# Fitting a minibinder to a Sphingomonas DUF2251 protein

The site on this DUF2251 domain-containing protein from Sphingomonas poses a problem of mixed chemistry. Its strands expose aliphatic and aromatic side chains, bordered by an acidic turn and a loop with accessible backbone. A binder has to cover the greasy surface while accommodating the polar groups around it. All structures and binding outcomes here are computer predictions, not measurements.

Target sequence: MPHHFAVIDIYESAIQSKGQFGVVFKRDDESAYFYLLDMHKPAGNAIIAALDVGPAISVRSDAPVRVRWSEVSSVAGLFVGDVLTAIFETHSDEPKGRFVMHEDFRLF

Starting minibinder, 85 residues: MEKIYVKELSPKELEKFLKKYGFNAVVRKGENYVRLSLDDEKKGLEAAELIAETGKDAKLKSISIIPLGKFVLVIIKFRLHPIKQ

This is the structural model for those sequences.
């Protein structure tokens, strides 16, 4: 269940079906971040990436945001108004967040 | 008491400062705010207290606690004030 504040302070989260990785999107009145966590790491060491998605969100500030895992690609996606906007790719030794490229739309 | 000015530290420098006190935080900054993210509720609240006590230019604005399976993601925001008026 999403946790909401009375203003625009919202979050979305999703855990990979395999259970190894999870993502959190968090937005408030002046910032928006997309986080990747390794659920198998000990507490205090689980956040492995954080991407500033504020620039991408600001142009569509009222659009619904969702986070989803690709069933086959091991990729987490941030969707703004149903448009894939940012991803975490987990199949490398150092997963990184990035904004989408034209070819990434195939991953979902 | 060790004094710091949060606005003068890069995110990496603030992460190193927090690490010295046992906190593994991801730090991000905007023009007039700093955001700390930790994956442990107790450590997150303790890190917030440390910055509130040592940060001469920082005032606690909010703490968000977001569940994610066995973890919580604790997101702490401070508003940064001008160092000189």
């Amino acid at each position: 269940m999403p946790h909401h504040f009375a203003v625009i302070d919202i979050y979305e989260s999703a855990i990979q079906s395999k259970g190894q990785f999870g993502v959190v999107f968090k937005r408030d009145d002046e910032s928006a971040y997309f986080y990747l966590l390794d659920m198998h790491k000990p507490a205090g060491n689980a956040i492995i990436a954080a991407l500033d998605v504020g620039p991408a969100i600001s142009v569509r500030s009222d659009a619904p945001v969702r986070v989803r895992w690709s069933e086959v690609s091991s990729v987490a996606g941030l969707f703004v108004g149903d448009v894939l906007t940012a991803i975490f790719e987990t199949h490398s030794d150092e997963p990184k967040g990035r904004f989408v490229m034209h070819e990434d739309f195939r991953l979902f | 008491m060790e004094k710091i000015y949060v606005k003068e530290l890069s995110p990496k420098e603030l992460e190193k400062f927090l690490k010295k006190y046992g906190f593994n935080a991801v730090v991000r900054k905007g023009e007039n705010y700093v955001r700390l993210s930790l994956d442990d509720e107790k450590k997150g609240l303790e890190a917030a207290e440390l910055i509130a006590e040592t940060g001469k230019d920082a005032k606690l604005k909010s703490i968000s606690i977001i569940p994610l399976g066995k973890f919580v993601l604790v997101i702490i925001k401070f508003r940064l004030h001008p160092i000189k008026q």

Swaps always name binder residues, and each mutant is made from, and compared with, the running best.

## The exposed face of the sheet

I66S changes a third-strand isoleucine that rests against the target's Y11, V24 and K26. The mutant is a poorer predicted binder. Serine keeps Y11 and hydrogen-bonds to K26 but no longer reaches V24, so the polar contact apparently does not repay the lost nonpolar surface.

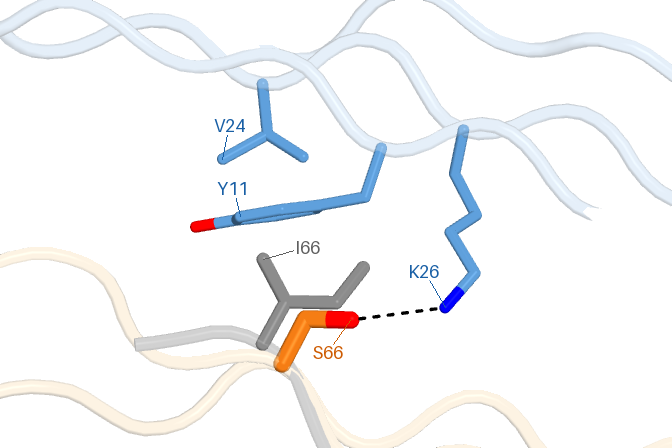
I66S beside the target's Y11, V24 and K26, with the old side chain gray, the new one orange and target residues blue. These views use one predicted model apiece and draw its polar contacts as dashes; a bond that most other predictions lack is treated as absent in the text.

S37V replaces a second-strand serine that touches and hydrogen-bonds to the target's Y35. This ranks higher and becomes the running best. Valine gives up the hydrogen bond but bridges the target's Y35 and I47. A small branched hydrocarbon probably suits both that gap and the strand it sits in.

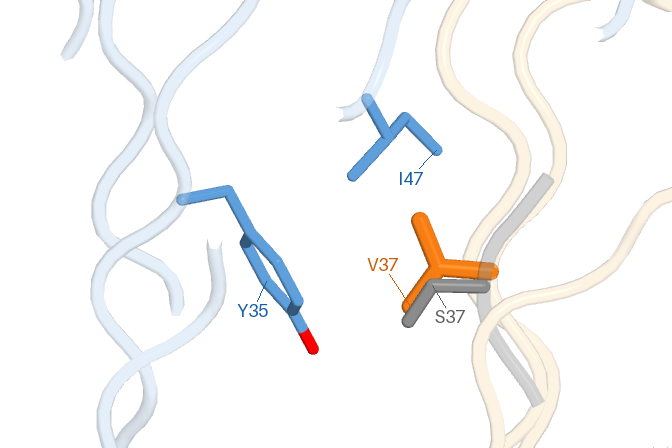
S37V with the target's Y35 and I47.

L68Q and L73Y come together. The binder's L68, in the third strand, nestles among the target's I15, G22, V24, L37 and M39, while L73, in the fourth, meets V24 and L37. The pair ranks far lower, and no reliable binding arrangement emerges. Polar groups and extra bulk plausibly disrupt this greasy patch, though neither swap is tested alone.

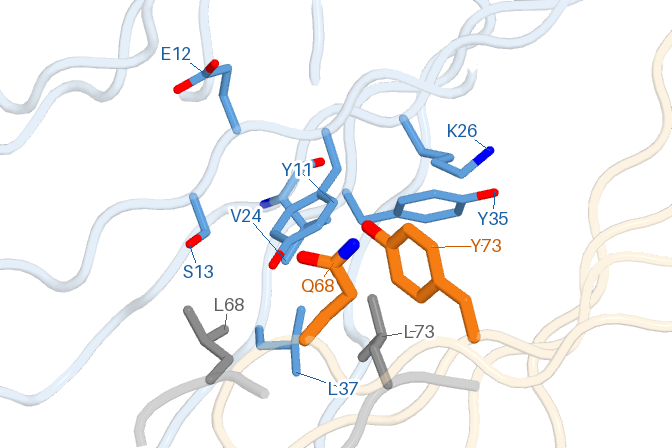
L68Q and L73Y laid onto the earlier design's pose, near the target's Y11, V24, Y35 and L37.

## Around the target's Y33 and Y35

K7Y alters a loop residue with no lasting target contact, and R28L a first-strand arginine lying against the target's Y33. The mutant is expected to be a stronger binder, and both swaps are carried forward. The binder's Y7 stays out of the interface, whereas L28 touches the target's Y33, Y35 and A50, and the binder's L73 and I75 also settle against Y35. Better nonpolar coverage is a reasonable explanation, but the swaps are not separated.

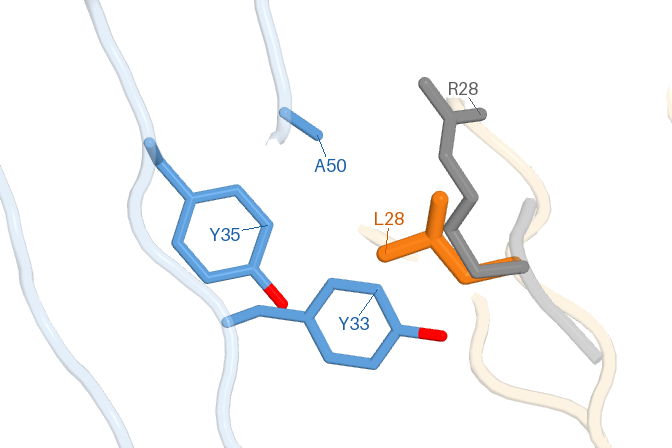
R28L with the target's Y33, Y35 and A50.

I75W enlarges a fourth-strand residue that contacts the target's K26 and Y35. The result ranks lower. Tryptophan adds the target's R27 and D28 and a hydrogen bond to Y35, but the binder's L28, F71 and L73 each lose a contact. The big ring may gain its reach at its neighbours' expense.

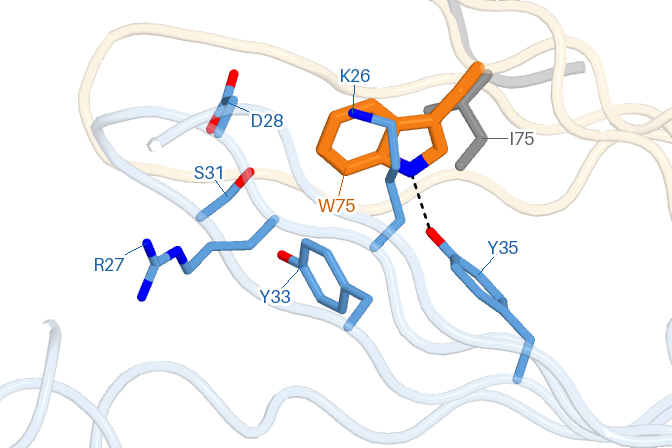
I75W among the target's K26, R27, D28, S31, Y33 and Y35.

V74T, one place back along that strand, changes a valine with no persistent target contact. The ranking is essentially unchanged, and the running best stands. Threonine makes no contact either, as expected where strand side chains alternate between faces.

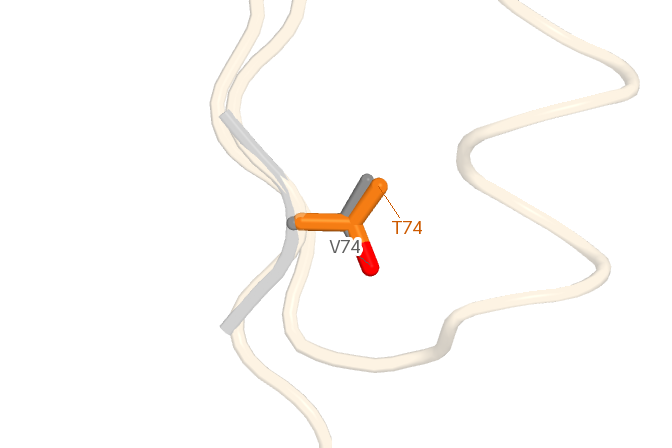
V74T, with no target residue close enough to draw.

## From the acidic turn to the M39–I47 loop

V37I, F71W and K77E span the site. The binder's V37 meets the target's Y35 and I47, F71 lies against M39, P42, A43 and A46, and K77 forms salt bridges with D28, D29 and E30. This is a much poorer predicted binder. Isoleucine keeps valine's partners, and tryptophan loses P42 while hydrogen-bonding to the M39 backbone. Glutamate puts negative charge beside the target's D28 and E30, making repulsion the leading suspect, though an unproven one.

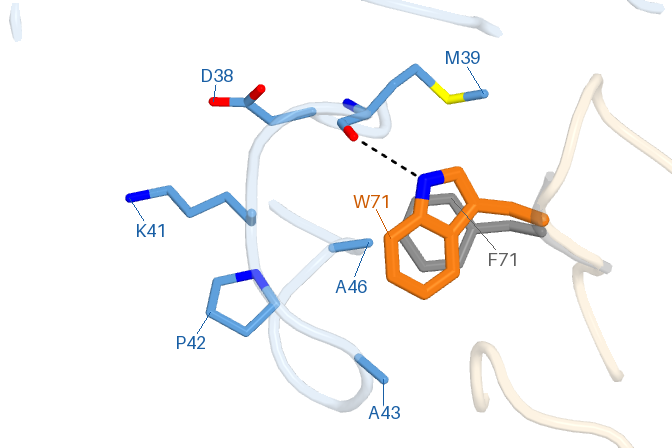
F71W with the target's M39, P42, A43 and A46.

The next mutant combines R35G, K70E and L73F. The binder's R35 pairs with the target's D28 and E30 and hydrogen-bonds to S31, K70 bonds to the M39 backbone, and L73 touches V24, Y35, L37 and I47. It is expected to be a weaker binder. Phenylalanine keeps leucine's partners, but glycine contacts nothing and glutamate only grazes M39. Those losses could matter, as could glycine's tendency to loosen a strand.

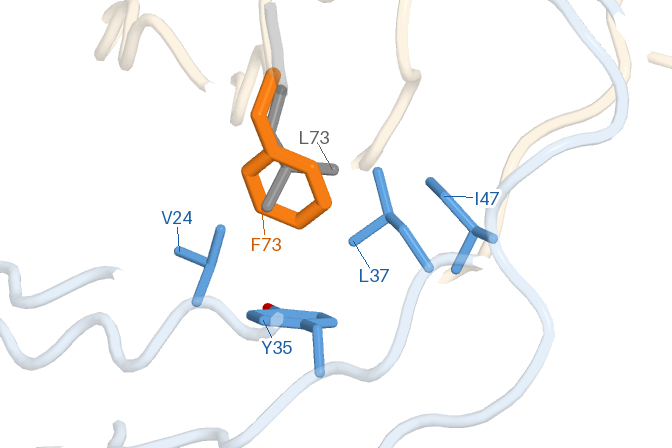
L73F with the target's V24, Y35, L37 and I47.

I66K revisits the isoleucine on the target's Y11, V24 and K26, alongside G69T at a loop glycine that skims I15 and M39. The ranking falls sharply. Threonine gains a firmer contact with I15, but lysine retains only Y11. As with serine, V24 is lost, which supports a hydrophobic preference at binder position 66, although G69T may share the cost.

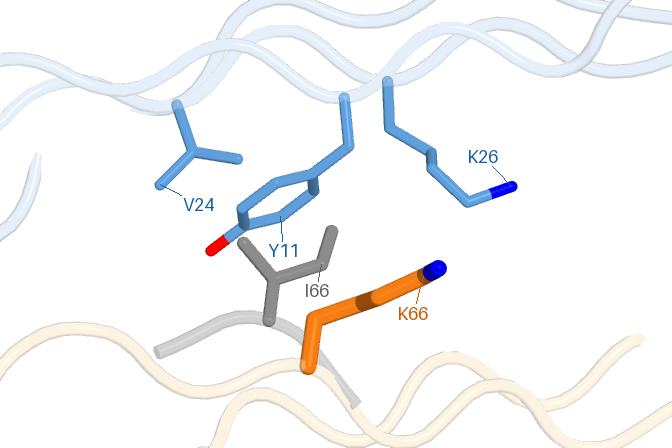
I66K beside the target's Y11, V24 and K26.

V26I, D39Y and F71M all face the target's loop. The binder's V26 touches I47, and F71 covers M39, P42, A43 and A46. The binder's D39 sits against A43, G44, A46 and I47, hydrogen-bonding to the backbone of G44, N45 and A46. A far weaker binder is predicted, with no dependable docked structure. A short carboxylate is well suited to gathering backbone NH groups, and tyrosine is unlikely to imitate it, but the other swaps may contribute.

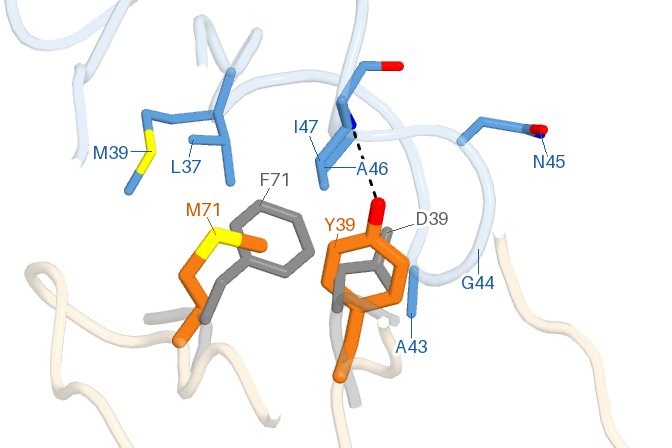
D39Y and F71M by the target's L37, M39 and A43 through I47.

K70Y changes the loop lysine bonded to the backbone of the target's M39. It ranks about level with the running best and is not kept. Tyrosine preserves the bond and leans on M39, while the binder's F71 loses P42. Positive charge seems dispensable here.

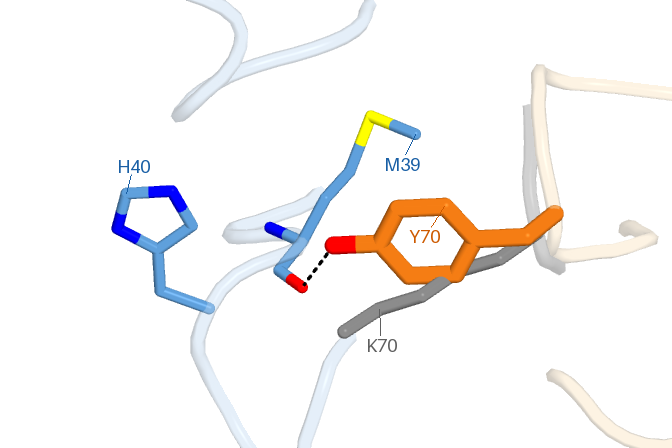
K70Y with the target's M39 and H40.

L38F changes a second-strand leucine that only brushes the target's I47, and D40E a loop aspartate with no regular partner. Predicted binding hardly moves, and the running best stays. Phenylalanine still just brushes I47, and glutamate grazes the target's A43 and G44, so both look peripheral.

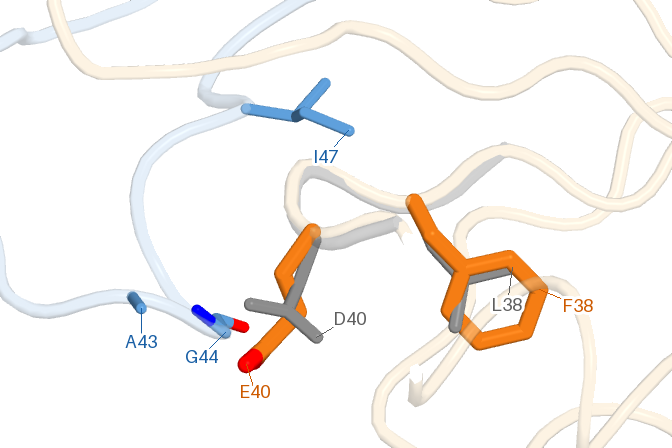
D40E and L38F near the target's A43, G44 and I47.

R35N now joins D40E and V74T. The arginine engages the target's D28, E30 and S31, while the other two positions lack stable contacts. The combination is a better predicted binder, and all three swaps enter the running best. Asparagine only skims the target's S31 and Y33, E40 touches A43, and T74 stays clear. The binder's Y33 gains a hydrogen bond to the target's Y33, and K77 gains one to S31 while losing its bridge to D29.

The earlier neutral results with D40E and V74T point toward R35N without isolating it. Perhaps a shorter side chain lets its neighbours settle, although the earlier glycine mutant warns against assuming that smaller is always better.

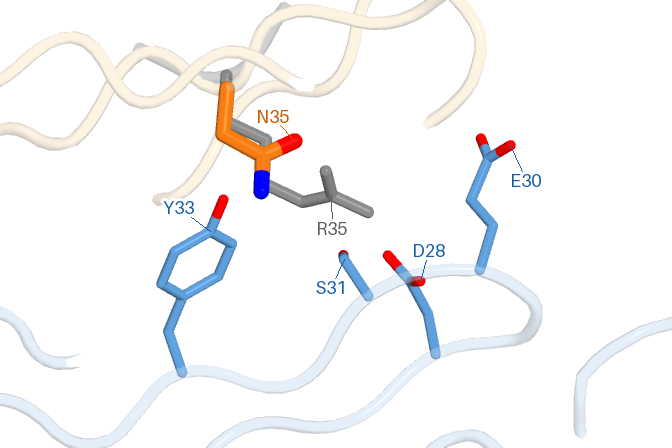
R35N with the target's D28, E30, S31 and Y33.

## Across the central strands and their rim

L28R, K61R and L73I arrive together. The binder's L28 covers the target's Y33, Y35 and A50, K61 pairs with D29 and E30, and L73 meets V24, Y35, L37 and I47. The mutant ranks about the same and is set aside. Yet R28 keeps only Y33, R61 only D29, and I73 only L37. The contacts do not explain this tolerance, which cautions against giving R28L all the credit for the earlier gain.

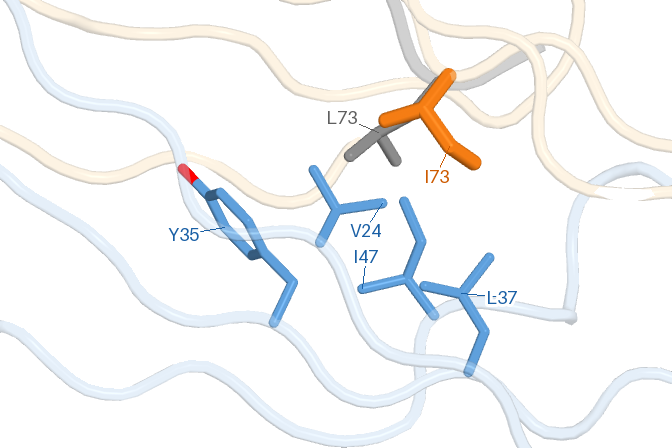
L73I with the target's V24, Y35, L37 and I47.

V37D, D39E and L73E change the valine on the target's Y35 and I47, the aspartate holding the G44–A46 backbone, and the leucine over V24, Y35, L37 and I47. This mutant ranks much lower, and its placement on the target is uncertain. Burying new carboxylates against nonpolar surface is probably costly, and the longer glutamate may also miss the loop's backbone.

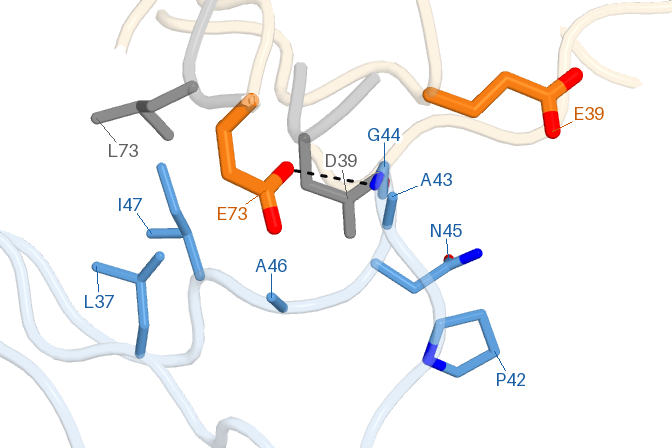
L73E and D39E by the target's L37 and P42 through I47.

V37R changes that same valine between the target's Y35 and I47 on its own. It is a poorer predicted binder. Arginine touches the target's Y33 and Y35 and hydrogen-bonds to Y35, but abandons I47, while the binder's L28 loses Y35 and A50. As with the original serine, a hydrogen bond seems a poor substitute for a snug nonpolar fit.

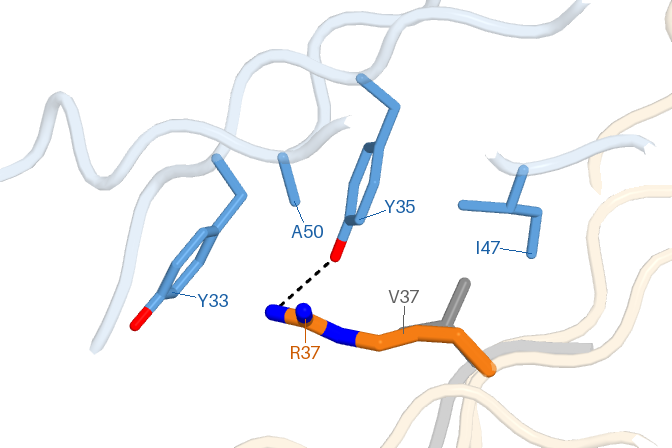
V37R with the target's Y33, Y35, I47 and A50.

N35D, E40Y and I75Y alter, respectively, a light contact with the target's S31 and Y33, a contact with A43, and the cover over K26 and Y35. The mutant is expected to be a much weaker binder. Both tyrosines keep the old partners, and D35 and Y75 hydrogen-bond to the target's S31, but the binder loses its S64 bond to K26 and its L28 contact with A50. Bulk at position 75, echoing tryptophan, and an acid near the acidic turn are both plausible causes.

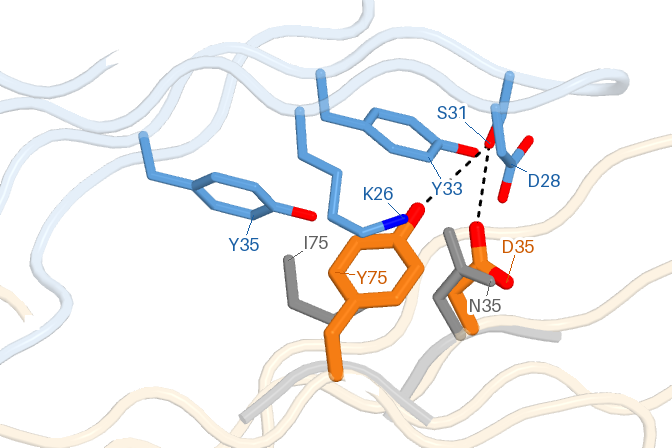
I75Y and N35D with the target's K26, D28, S31, Y33 and Y35.

E40M changes the glutamate on the target's A43, and P67N a third-strand proline that grazes Y11 and S13. There is no appreciable change in rank, so neither is kept. Methionine still meets A43 and asparagine has no lasting partner, suggesting permissive edge positions.

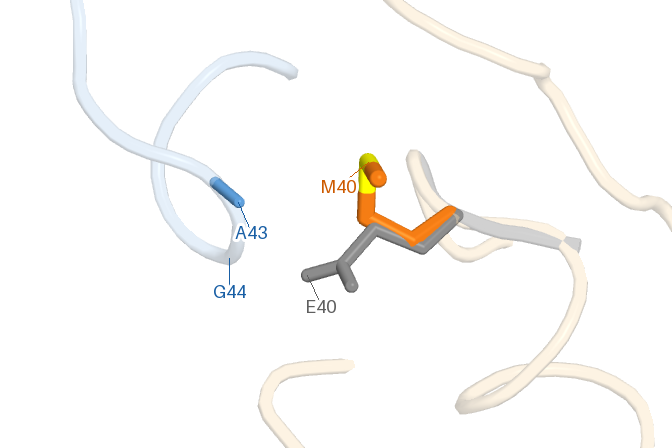
E40M near the target's A43 and G44.

## What this target wants

The best design overall carries K7Y, R28L, R35N, S37V, D40E and V74T. It ranks far higher than the starting design, and its interface is predicted with confidence.

Final sequence: MEKIYVYELSPKELEKFLKKYGFNAVVLKGENYVNLVLDEEKKGLEAAELIAETGKDAKLKSISIIPLGKFVLTIIKFRLHPIKQ

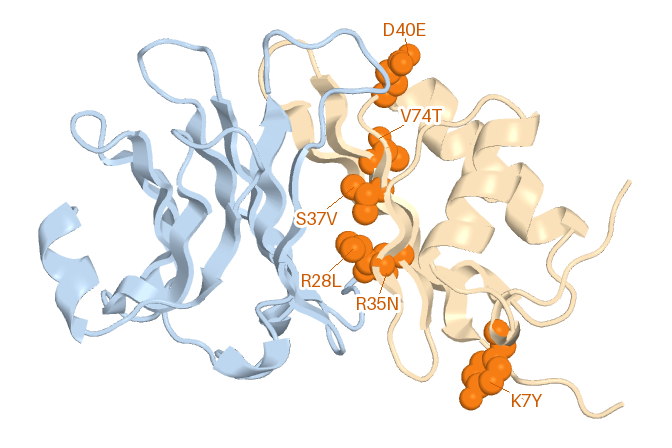
The final complex, with the target pale blue, the binder pale orange and side chains that differ from the start as orange spheres.

The predictions favor moderately sized hydrophobic side chains across the target's sheet. The clearest evidence is for the binder's V37 between the target's Y35 and I47, I66 over Y11 and V24, and I75 against K26 and Y35. The binder's L28, L68, F71 and L73 extend this surface, though they are tested only in combinations, and positions 28 and 73 show some latitude.

At the rim, the favored design places the binder's D39 against the target's G44–A46 backbone and offers K61, K77 and R79 to the acidic D28–E30 turn. Not every salt bridge is needed, since neutral asparagine serves at binder position 35. Binder positions 38, 40, 67, 70 and 74 appear more forgiving.

The predictions argue against polar or charged groups over the greasy centre, acids facing the acidic turn, large aromatics at binder position 75, and extra hydrogen bonds bought at the cost of close nonpolar packing.